User: A phenylalanine sits on a strand of this target, the EFTu-like domain of a protein, just before a short loop. How does this 93-residue minibinder meet it?

Target: MEEEIGKITHYFSKISVGVIEIEKGELRVGDTIHIKGHTTDLYQKVGSLQVEHQPVEMIKAGEQAGLKVEGPVREHDRVFKVIGEEPD

Starting binder: SLSDLFKLLSLRQEGDDYIEAVVRDVDGVDIPLEAERDGDWMMASVRDTPAGRELFRFLSDRLGVKVIVVARGDHLYLLMKAKYVSRLTAVLQ

Here is the predicted structure of the unmutated complex.
């Protein structure tokens, strides 16, 4: 089950960092996310979230963070949080 | 202010797209800083050293806008919306 929580607002390709903005709910280090767009279909675990100088454990609606992404993403890609039971 | 903790040795700016600076800390360590535009964001970088970390902490505290600081390789990166580039140059001066 997946819940849409926000979007990518920028991608710094030289350092493989996406800026994620949370629109609802929350995102924690260790969560699995699905980033979807016209050319993007990426699952990854959240390894760290960077706000200002400090890694944070979580971000919530109205906040944004830097996230190392495992593949290319694009501005406006949607971000879904994978919740609960894994598909078997 | 910058003059309490750091000394600006040089600053070169090419419009809103590129900034190059050298800042000296209180211990006499020179910190080259480069910032470049990436879409509607700016990406500033310094080497990931104690001096570079202190400079970026100072900048983060003084810019008055939200920034993102990440470490990658042997560099730190400070990420901010490009429309605030004048704040960066103001804090450095």
């Amino acid at each position: 089950m997946e819940e849409e929580i926000g979007k990518i607002t920028h991608y710094f390709s030289k350092i493989s960092v996406g800026v994620i903005e949370i629109e609802k709910g929350e995102l924690r280090v260790g969560d699995t996310i699905h980033i979807k767009g016209h050319t993007t279909d990426l699952y990854q675990k959240v390894g760290s979230l960077q706000v200002e100088h400090q890694p944070v454990e979580m971000i919530k609606a109205g906040e944004q963070a830097g996230l190392k992404v495992e593949g290319p993403v694009r501005e406006h890609d949607r971000v879904f949080k994978v919740i609960g039971e894994e598909p078997d | 202010s910058l003059s309490d903790l750091f000394k600006l040795l040089s600053l070169r700016q090419e419009g809103d797209d590129y900034i190059e600076a050298v800042v000296r800390d209180v211990d006499g360590v020179d910190i080259p800083l480069e910032a470049e535009r990436d879409g509607d964001w700016m990406m500033a970088s310094v080497r990931d050293t104690p001096a570079g970390r202190e400079l970026f902490r100072f900048l983060s505290d003084r810019l008055g806008v939200k920034v993102i600081v990440v470490a990658r390789g042997d560099h730190l990166y400070l990420l901010m919306k490009a429309k605030y580039v004048s704040r960066l140059t103001a804090v450095l001066q």

Expert: That residue is the target's F12, and the binder surrounds it with D38, W41, M43 and L79. Nearby, binder strand 5 runs alongside the target's Q50 to H53 loop. Every structure and change in binding described here is computed, and none is measured. Each variant is compared with its parent, the best design up to that point.

User: Does the binder variant with R57T and R72A retain, exceed or fall short of the parent's binding?

Expert: It is predicted to retain it, and the parent stays. T57, on helix 1, still rests against the target's H53. A72, on strand 5, keeps the target's I15 but no longer reaches its K68. Neither long, positive side chain appears essential.

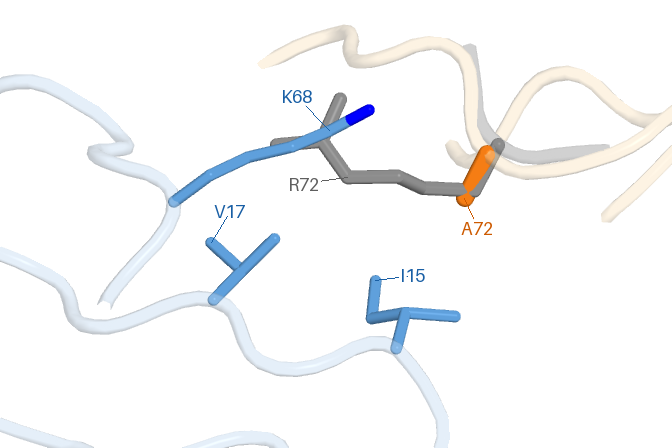
R72A near the target's I15, V17 and K68, with the old side chain gray, the new one orange and target residues blue. These views use one predicted model apiece and draw its polar contacts as dashes; the text counts only contacts that most of the models share.

User: Estimate what V69E with L79F does to binding.

Expert: It likely impairs it severely, so both swaps are dropped. V69, on strand 5, pairs its backbone with the target's E52 and lies against E52 and H53, while L79, on strand 6, meets the target's F12. The variant has no reliably modelled position on the target. A negative charge beside E52 or crowding at F12 could be responsible.

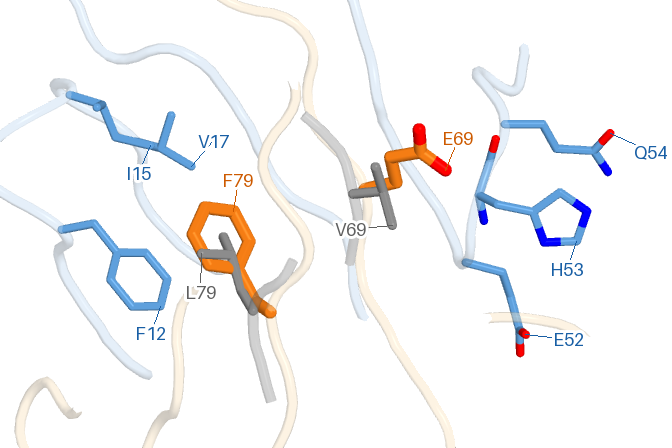
V69E and L79F with the target's F12, E52 and H53.

User: Tell me plainly whether E36Q helps or harms.

Expert: Neither, by prediction, and the parent stands. Removing this charge from strand 3 ends a salt bridge with the target's K14, while the binder's L79 picks up the target's I15. The bridge may be worth little, as is common where water competes for the charges.

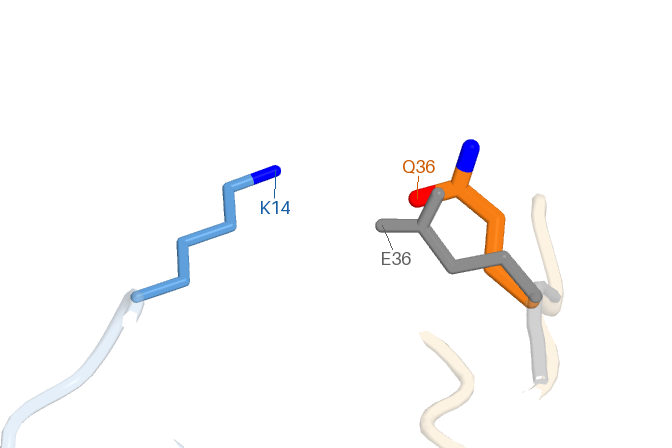
E36Q beside the target's K14.

User: How does D38T with Y77M measure up to the parent?

Expert: Its predicted binding falls short, and it is set aside. T38, on strand 3, keeps the hydrogen bonds to the target's H10 but loses contact with its F12. M77, on strand 6, still meets the target's I15, and the binder's S60 gains the target's H53. Less cover on F12 may be the cost, though losing the tyrosine ring could also matter.

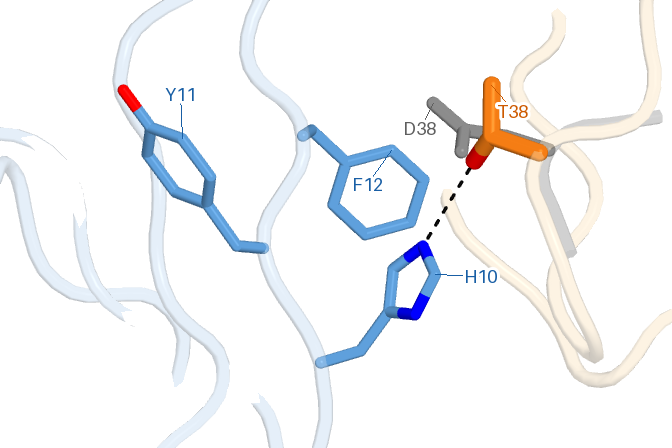
D38T with the target's H10, Y11 and F12.

User: Is I68V with Y77R likely to improve, impair or maintain binding?

Expert: Likely to impair it greatly, so the parent remains. I68, on strand 5, spans the target's V19, Q50, A65 and G66, whereas the shorter valine reaches only A65. R77 still touches the target's I15. The strand also rearranges: binder V69 loses its backbone pairing with target E52, as binder A71 and R72 gain target Q50 and V17. An underfilled hollow at 68 is a plausible cause, but the arginine may share the blame.

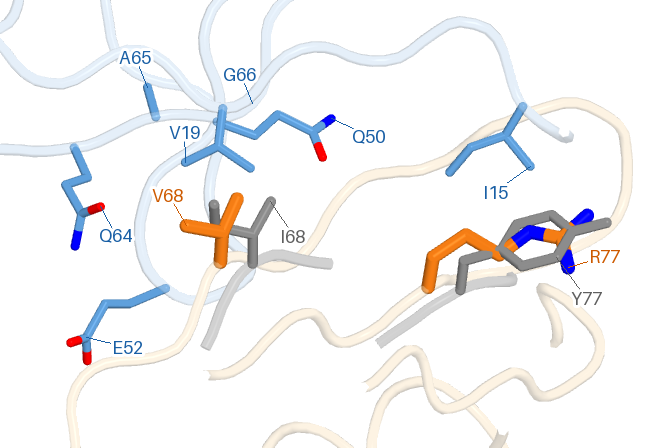
I68V and Y77R with the target's I15, V19, Q50, A65 and G66.

User: Does F56L help or harm?

Expert: Neither, really, in the prediction, and it is not kept. F56, on helix 1, has no lasting contact with the target, and leucine only grazes the target's H53. The position seems peripheral.

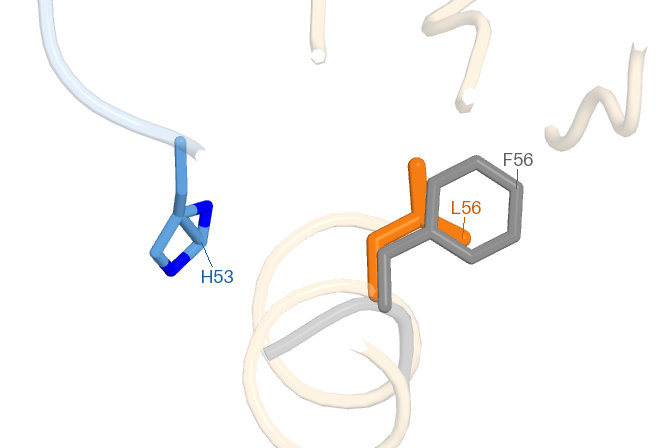
F56L near the target's H53.

User: Does A71P with R72Q match, exceed or fall short of the parent?

Expert: It exceeds it in predicted binding and becomes the new parent. On strand 5, A71 has no regular partner, but P71 accepts a backbone hydrogen bond from the target's K68. R72 merely rests against the target's I15 and K68, while Q72 hydrogen-bonds to both, through the backbone in the case of I15. Binder V69 gains backbone pairing with target V51, binder V70 gains target V17, and binder V67 gives up its pairing with target E52.

Proline may stiffen the strand, and glutamine puts a neutral bonding partner beside a positive lysine. The credit cannot be divided between them.

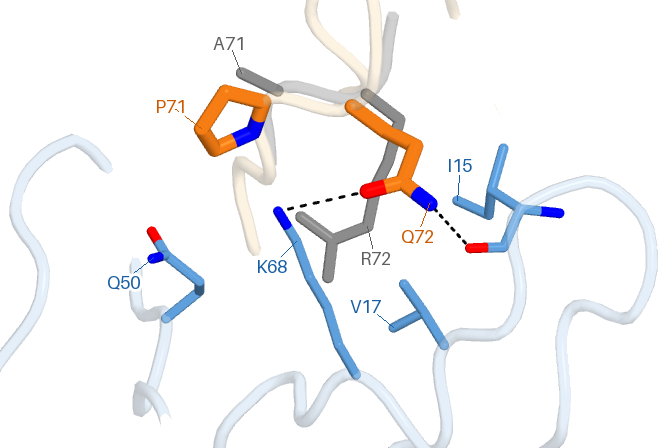
A71P and R72Q with the target's I15, V17, Q50 and K68.

User: What is your estimate for P50D with K66P?

Expert: Binding is likely maintained, and the parent is unchanged. Binder position 50, on helix 1, stays clear of the target, and loop position 66 skims the target's Q64 with either side chain. Binder V69 loses its pairing with target V51 at no evident cost.

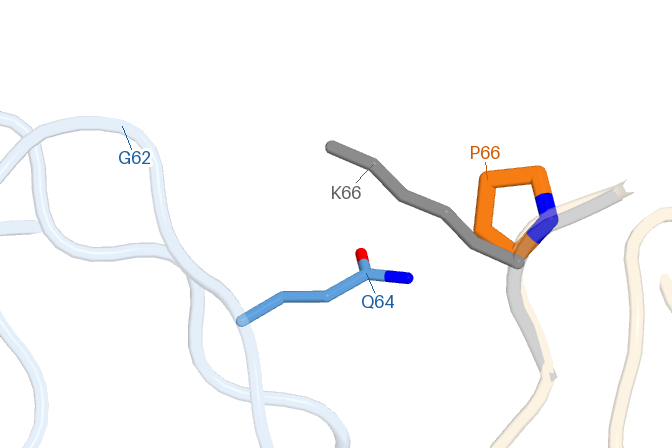
K66P near the target's G62 and Q64.

User: Plainly, does I68M help or harm?

Expert: It is predicted to harm, so isoleucine stays. Methionine keeps the target's V19 and A65 but loses Q50 and G66. Binder V67 regains its pairing with target E52, while the binder's V69 and Q72 lose their bonds to the target's V51 and I15. With the valine variant in mind, this hollow seems to need isoleucine's particular combination of length and branching.

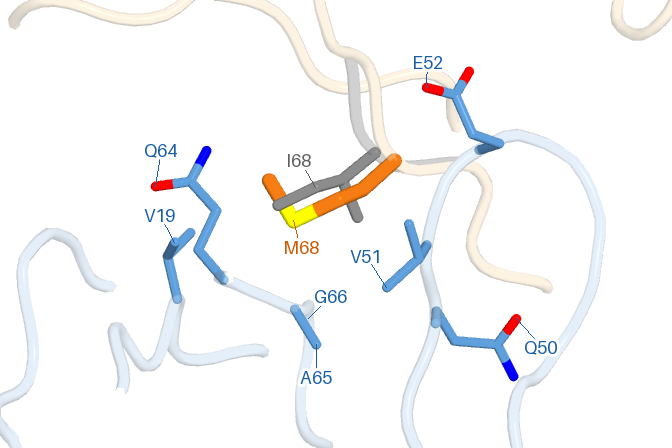
I68M among the target's V19, Q50, A65 and G66.

User: Determine how D40L compares with the parent.

Expert: It retains the predicted binding, without replacing the parent. This loop residue only brushes the target's H10, whether acidic or hydrophobic, so its chemistry seems to count for little.

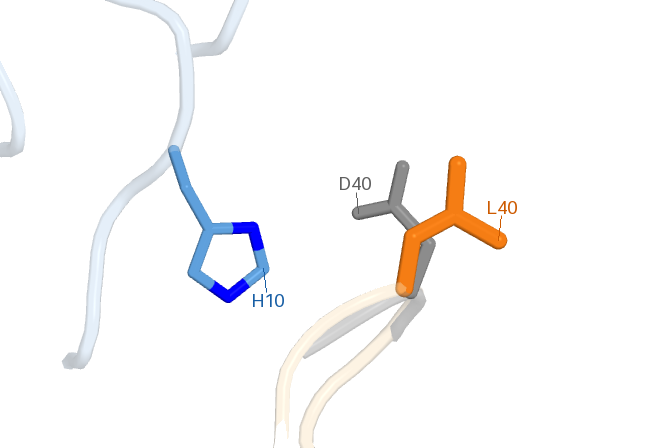
D40L beside the target's H10.

User: Would L11K improve, impair or maintain binding?

Expert: It likely improves it, and the swap is carried forward into a new parent. Neither leucine nor lysine at this binder position, on strand 1, makes a lasting contact with the target, so the contacts do not explain the gain.

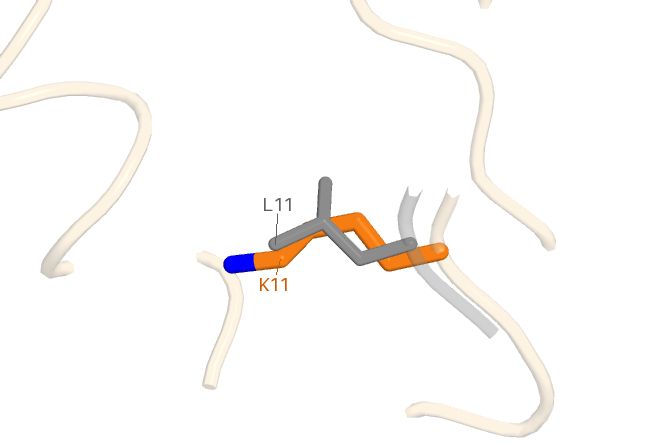
L11K on the binder, with no target residue close enough to draw.

User: Is W41F a help or a harm?

Expert: A harm, as modelled, and tryptophan stays. From strand 4, W41 covers the target's H10, F12 and V19. Phenylalanine's smaller ring keeps H10 and F12 but misses V19, and binder D40 ends up near the target's similarly charged E75. The reach of the fused rings probably matters, beyond simply being aromatic.

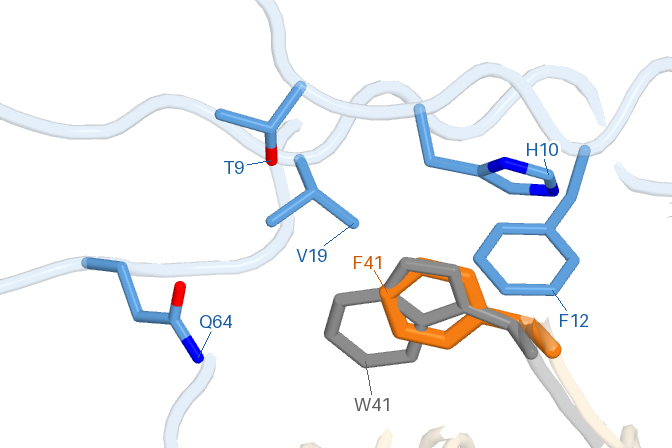
W41F with the target's H10, F12 and V19.

User: Where does K66R with V70I stand against the parent?

Expert: It falls far short in predicted binding and is discarded. R66, in its loop, only skirts the target's E52 and G62. I70, on strand 5, keeps the target's V17 and Q50 and adds its K68. Around them, binder V69 switches its backbone pairing from target V51 to E52 and gains H53, binder V67 leaves E52, and binder S60 replaces D61 in bonding to H53. The extra bulk at 70 may displace the strand, though neither swap is tested alone.

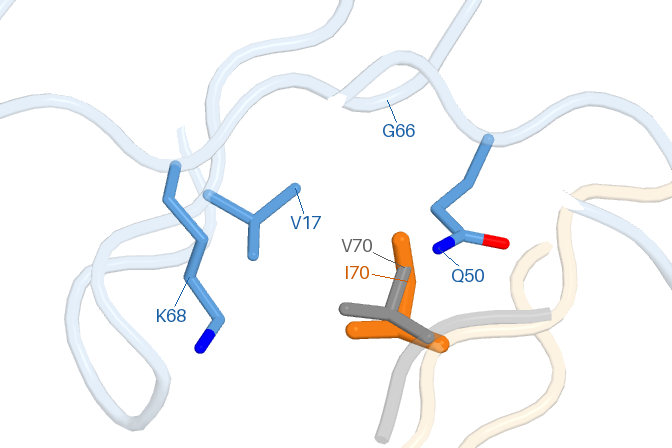
V70I with the target's V17, Q50 and K68.

User: Estimate the effect of V69I.

Expert: It likely maintains binding, and the parent keeps its valine. Isoleucine preserves both the backbone pairing with the target's V51 and the contact with its E52. Both side chains branch close to the backbone and suit a strand, which may explain the tolerance.

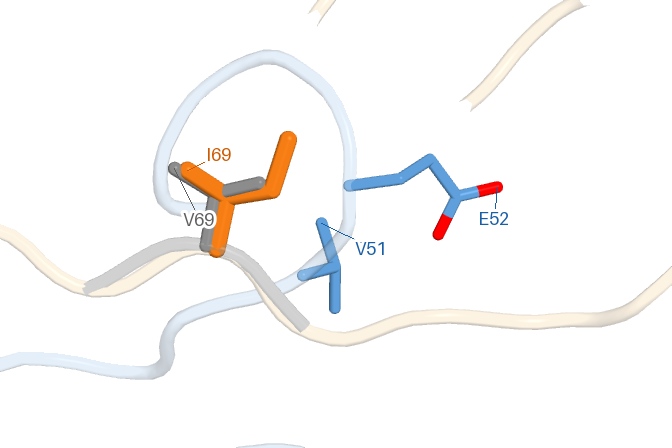
V69I alongside the target's V51 and E52.

User: Do D40G and R62Q together help or harm?

Expert: Neither, according to the prediction, so they are left behind. Loop position 40 remains on the fringe of the target's H10 even without a side chain. Position 62, on helix 1, has no settled target partner before or after.

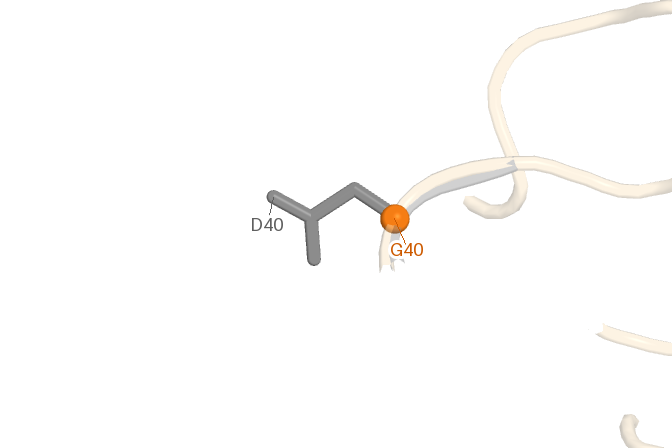
D40G on the binder, with no target residue near enough to show.

User: Does W41A with D61L retain, exceed or fall short of the parent's binding?

Expert: It is expected to fall short, and the parent holds. A41 still touches the target's H10 and F12 but not V19. On helix 1, leucine cannot form D61's hydrogen bond to the target's H53. Binder Q72 also loses its bond to target I15, while binder D40 bonds to target H10 and nears the negative E75. Losing V19 echoes W41F, though either swap may contribute.

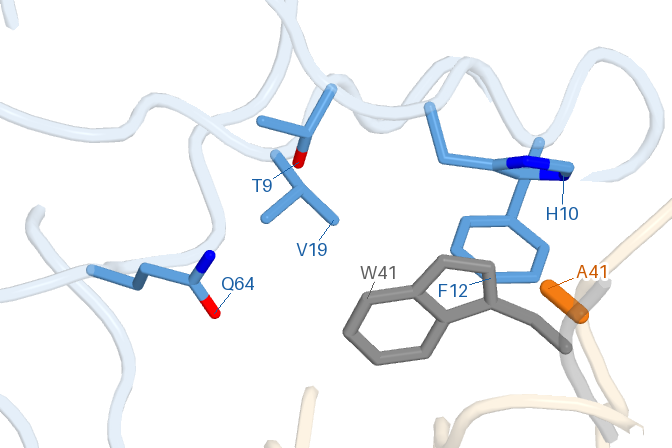
W41A with the target's H10, F12 and V19.

User: What would you expect from W41N with R57N?

Expert: Binding is likely much impaired, and neither swap is kept. N41 touches the target's H10 and F12 and bonds to its Y11 backbone, but V19 is lost again. Binder D38 also loses its hold on H10 and F12. N57 still meets the target's H53. New contacts, from binder V69 to target E52 and H53 and from binder K81 to H10, do not compensate. Since 57 tolerated threonine earlier, the small polar residue at 41 is the likelier cause.

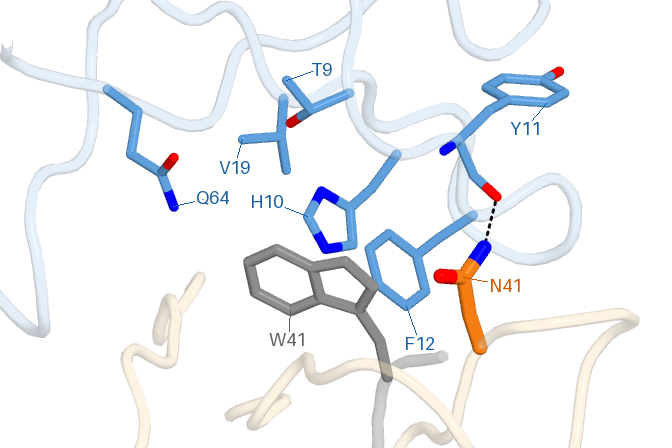
W41N with the target's H10, Y11, F12 and V19.

User: Tell me whether E36H helps or harms.

Expert: Neither is predicted, and the parent stays. Histidine gives up the salt bridge with the target's K14 and finds no other partner. As with glutamine, the bridge looks dispensable.

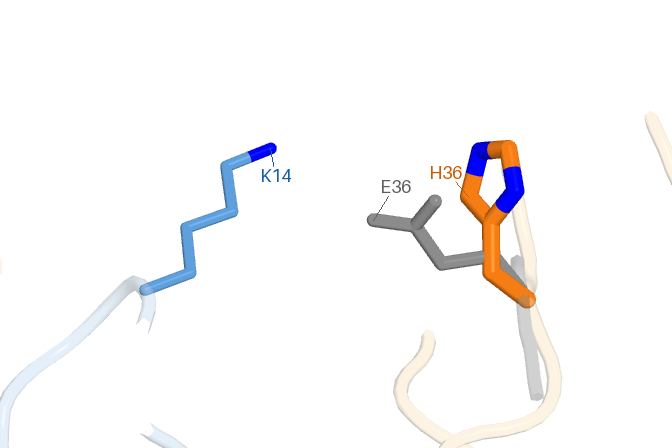
E36H near the target's K14.

User: How does D38L with W41Y compare with the parent?

Expert: It falls far short in modelled binding and is dropped. L38 keeps the backbone bond to the target's H10 and the contact with F12, but cannot make the side-chain hydrogen bond. Y41 covers H10 and F12 without reaching V19. Binder M43 slips off the target's K14 and I15, binder D61 loses target H53, and binder D40 approaches target E75, although binder V67 and V69 pair with target E52. Changing both neighbours of H10 may unseat this side of the interface.

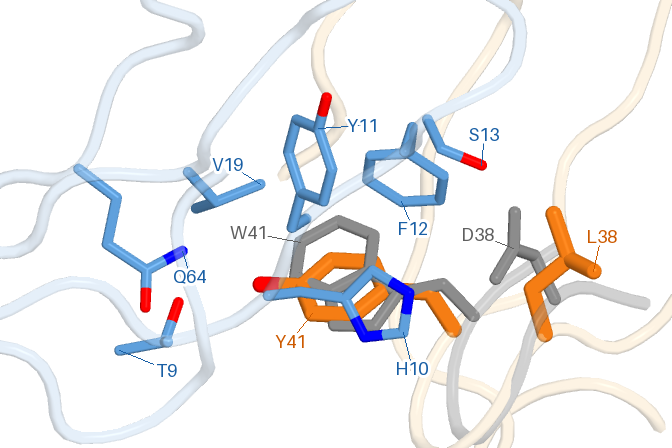
D38L and W41Y with the target's H10, F12 and V19.

User: Which design comes out best, and what does this target want?

Expert: The best carries L11K, A71P and R72Q. It is predicted to bind far better than the starting design, with a confidently modelled interface.

Final binder: SLSDLFKLLSKRQEGDDYIEAVVRDVDGVDIPLEAERDGDWMMASVRDTPAGRELFRFLSDRLGVKVIVVPQGDHLYLLMKAKYVSRLTAVLQ

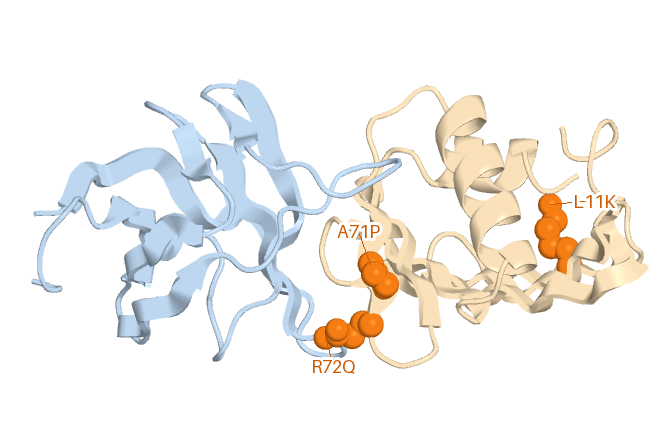
The final complex, with the target pale blue, the binder pale orange and side chains that differ from the start as orange spheres.

The predictions favor tryptophan at binder position 41, spanning the target's H10, F12 and V19, and isoleucine at 68, fitted against the target's V19, Q50, A65 and G66. Every variant that replaces either fares worse. Aspartate at 38, bonding to H10, is also favored, though it is only tested in paired swaps. M43 and L79 complete the cover over F12.

Along strand 5, they favor valine or isoleucine at 69, paired with the target's backbone, valine at 70, and proline with glutamine at 71 and 72, bonding to the target's K68 and I15. Lysine at binder position 11 is preferred for reasons the contacts leave open, while 36, 40 and 56 tolerate the changes tried.

Above all, they argue against smaller side chains at 41 and a shorter or unbranched one at 68. On the less certain evidence of paired swaps, they also discourage an acid at 69, extra bulk at 70 or 79, and replacing Y77 or D61.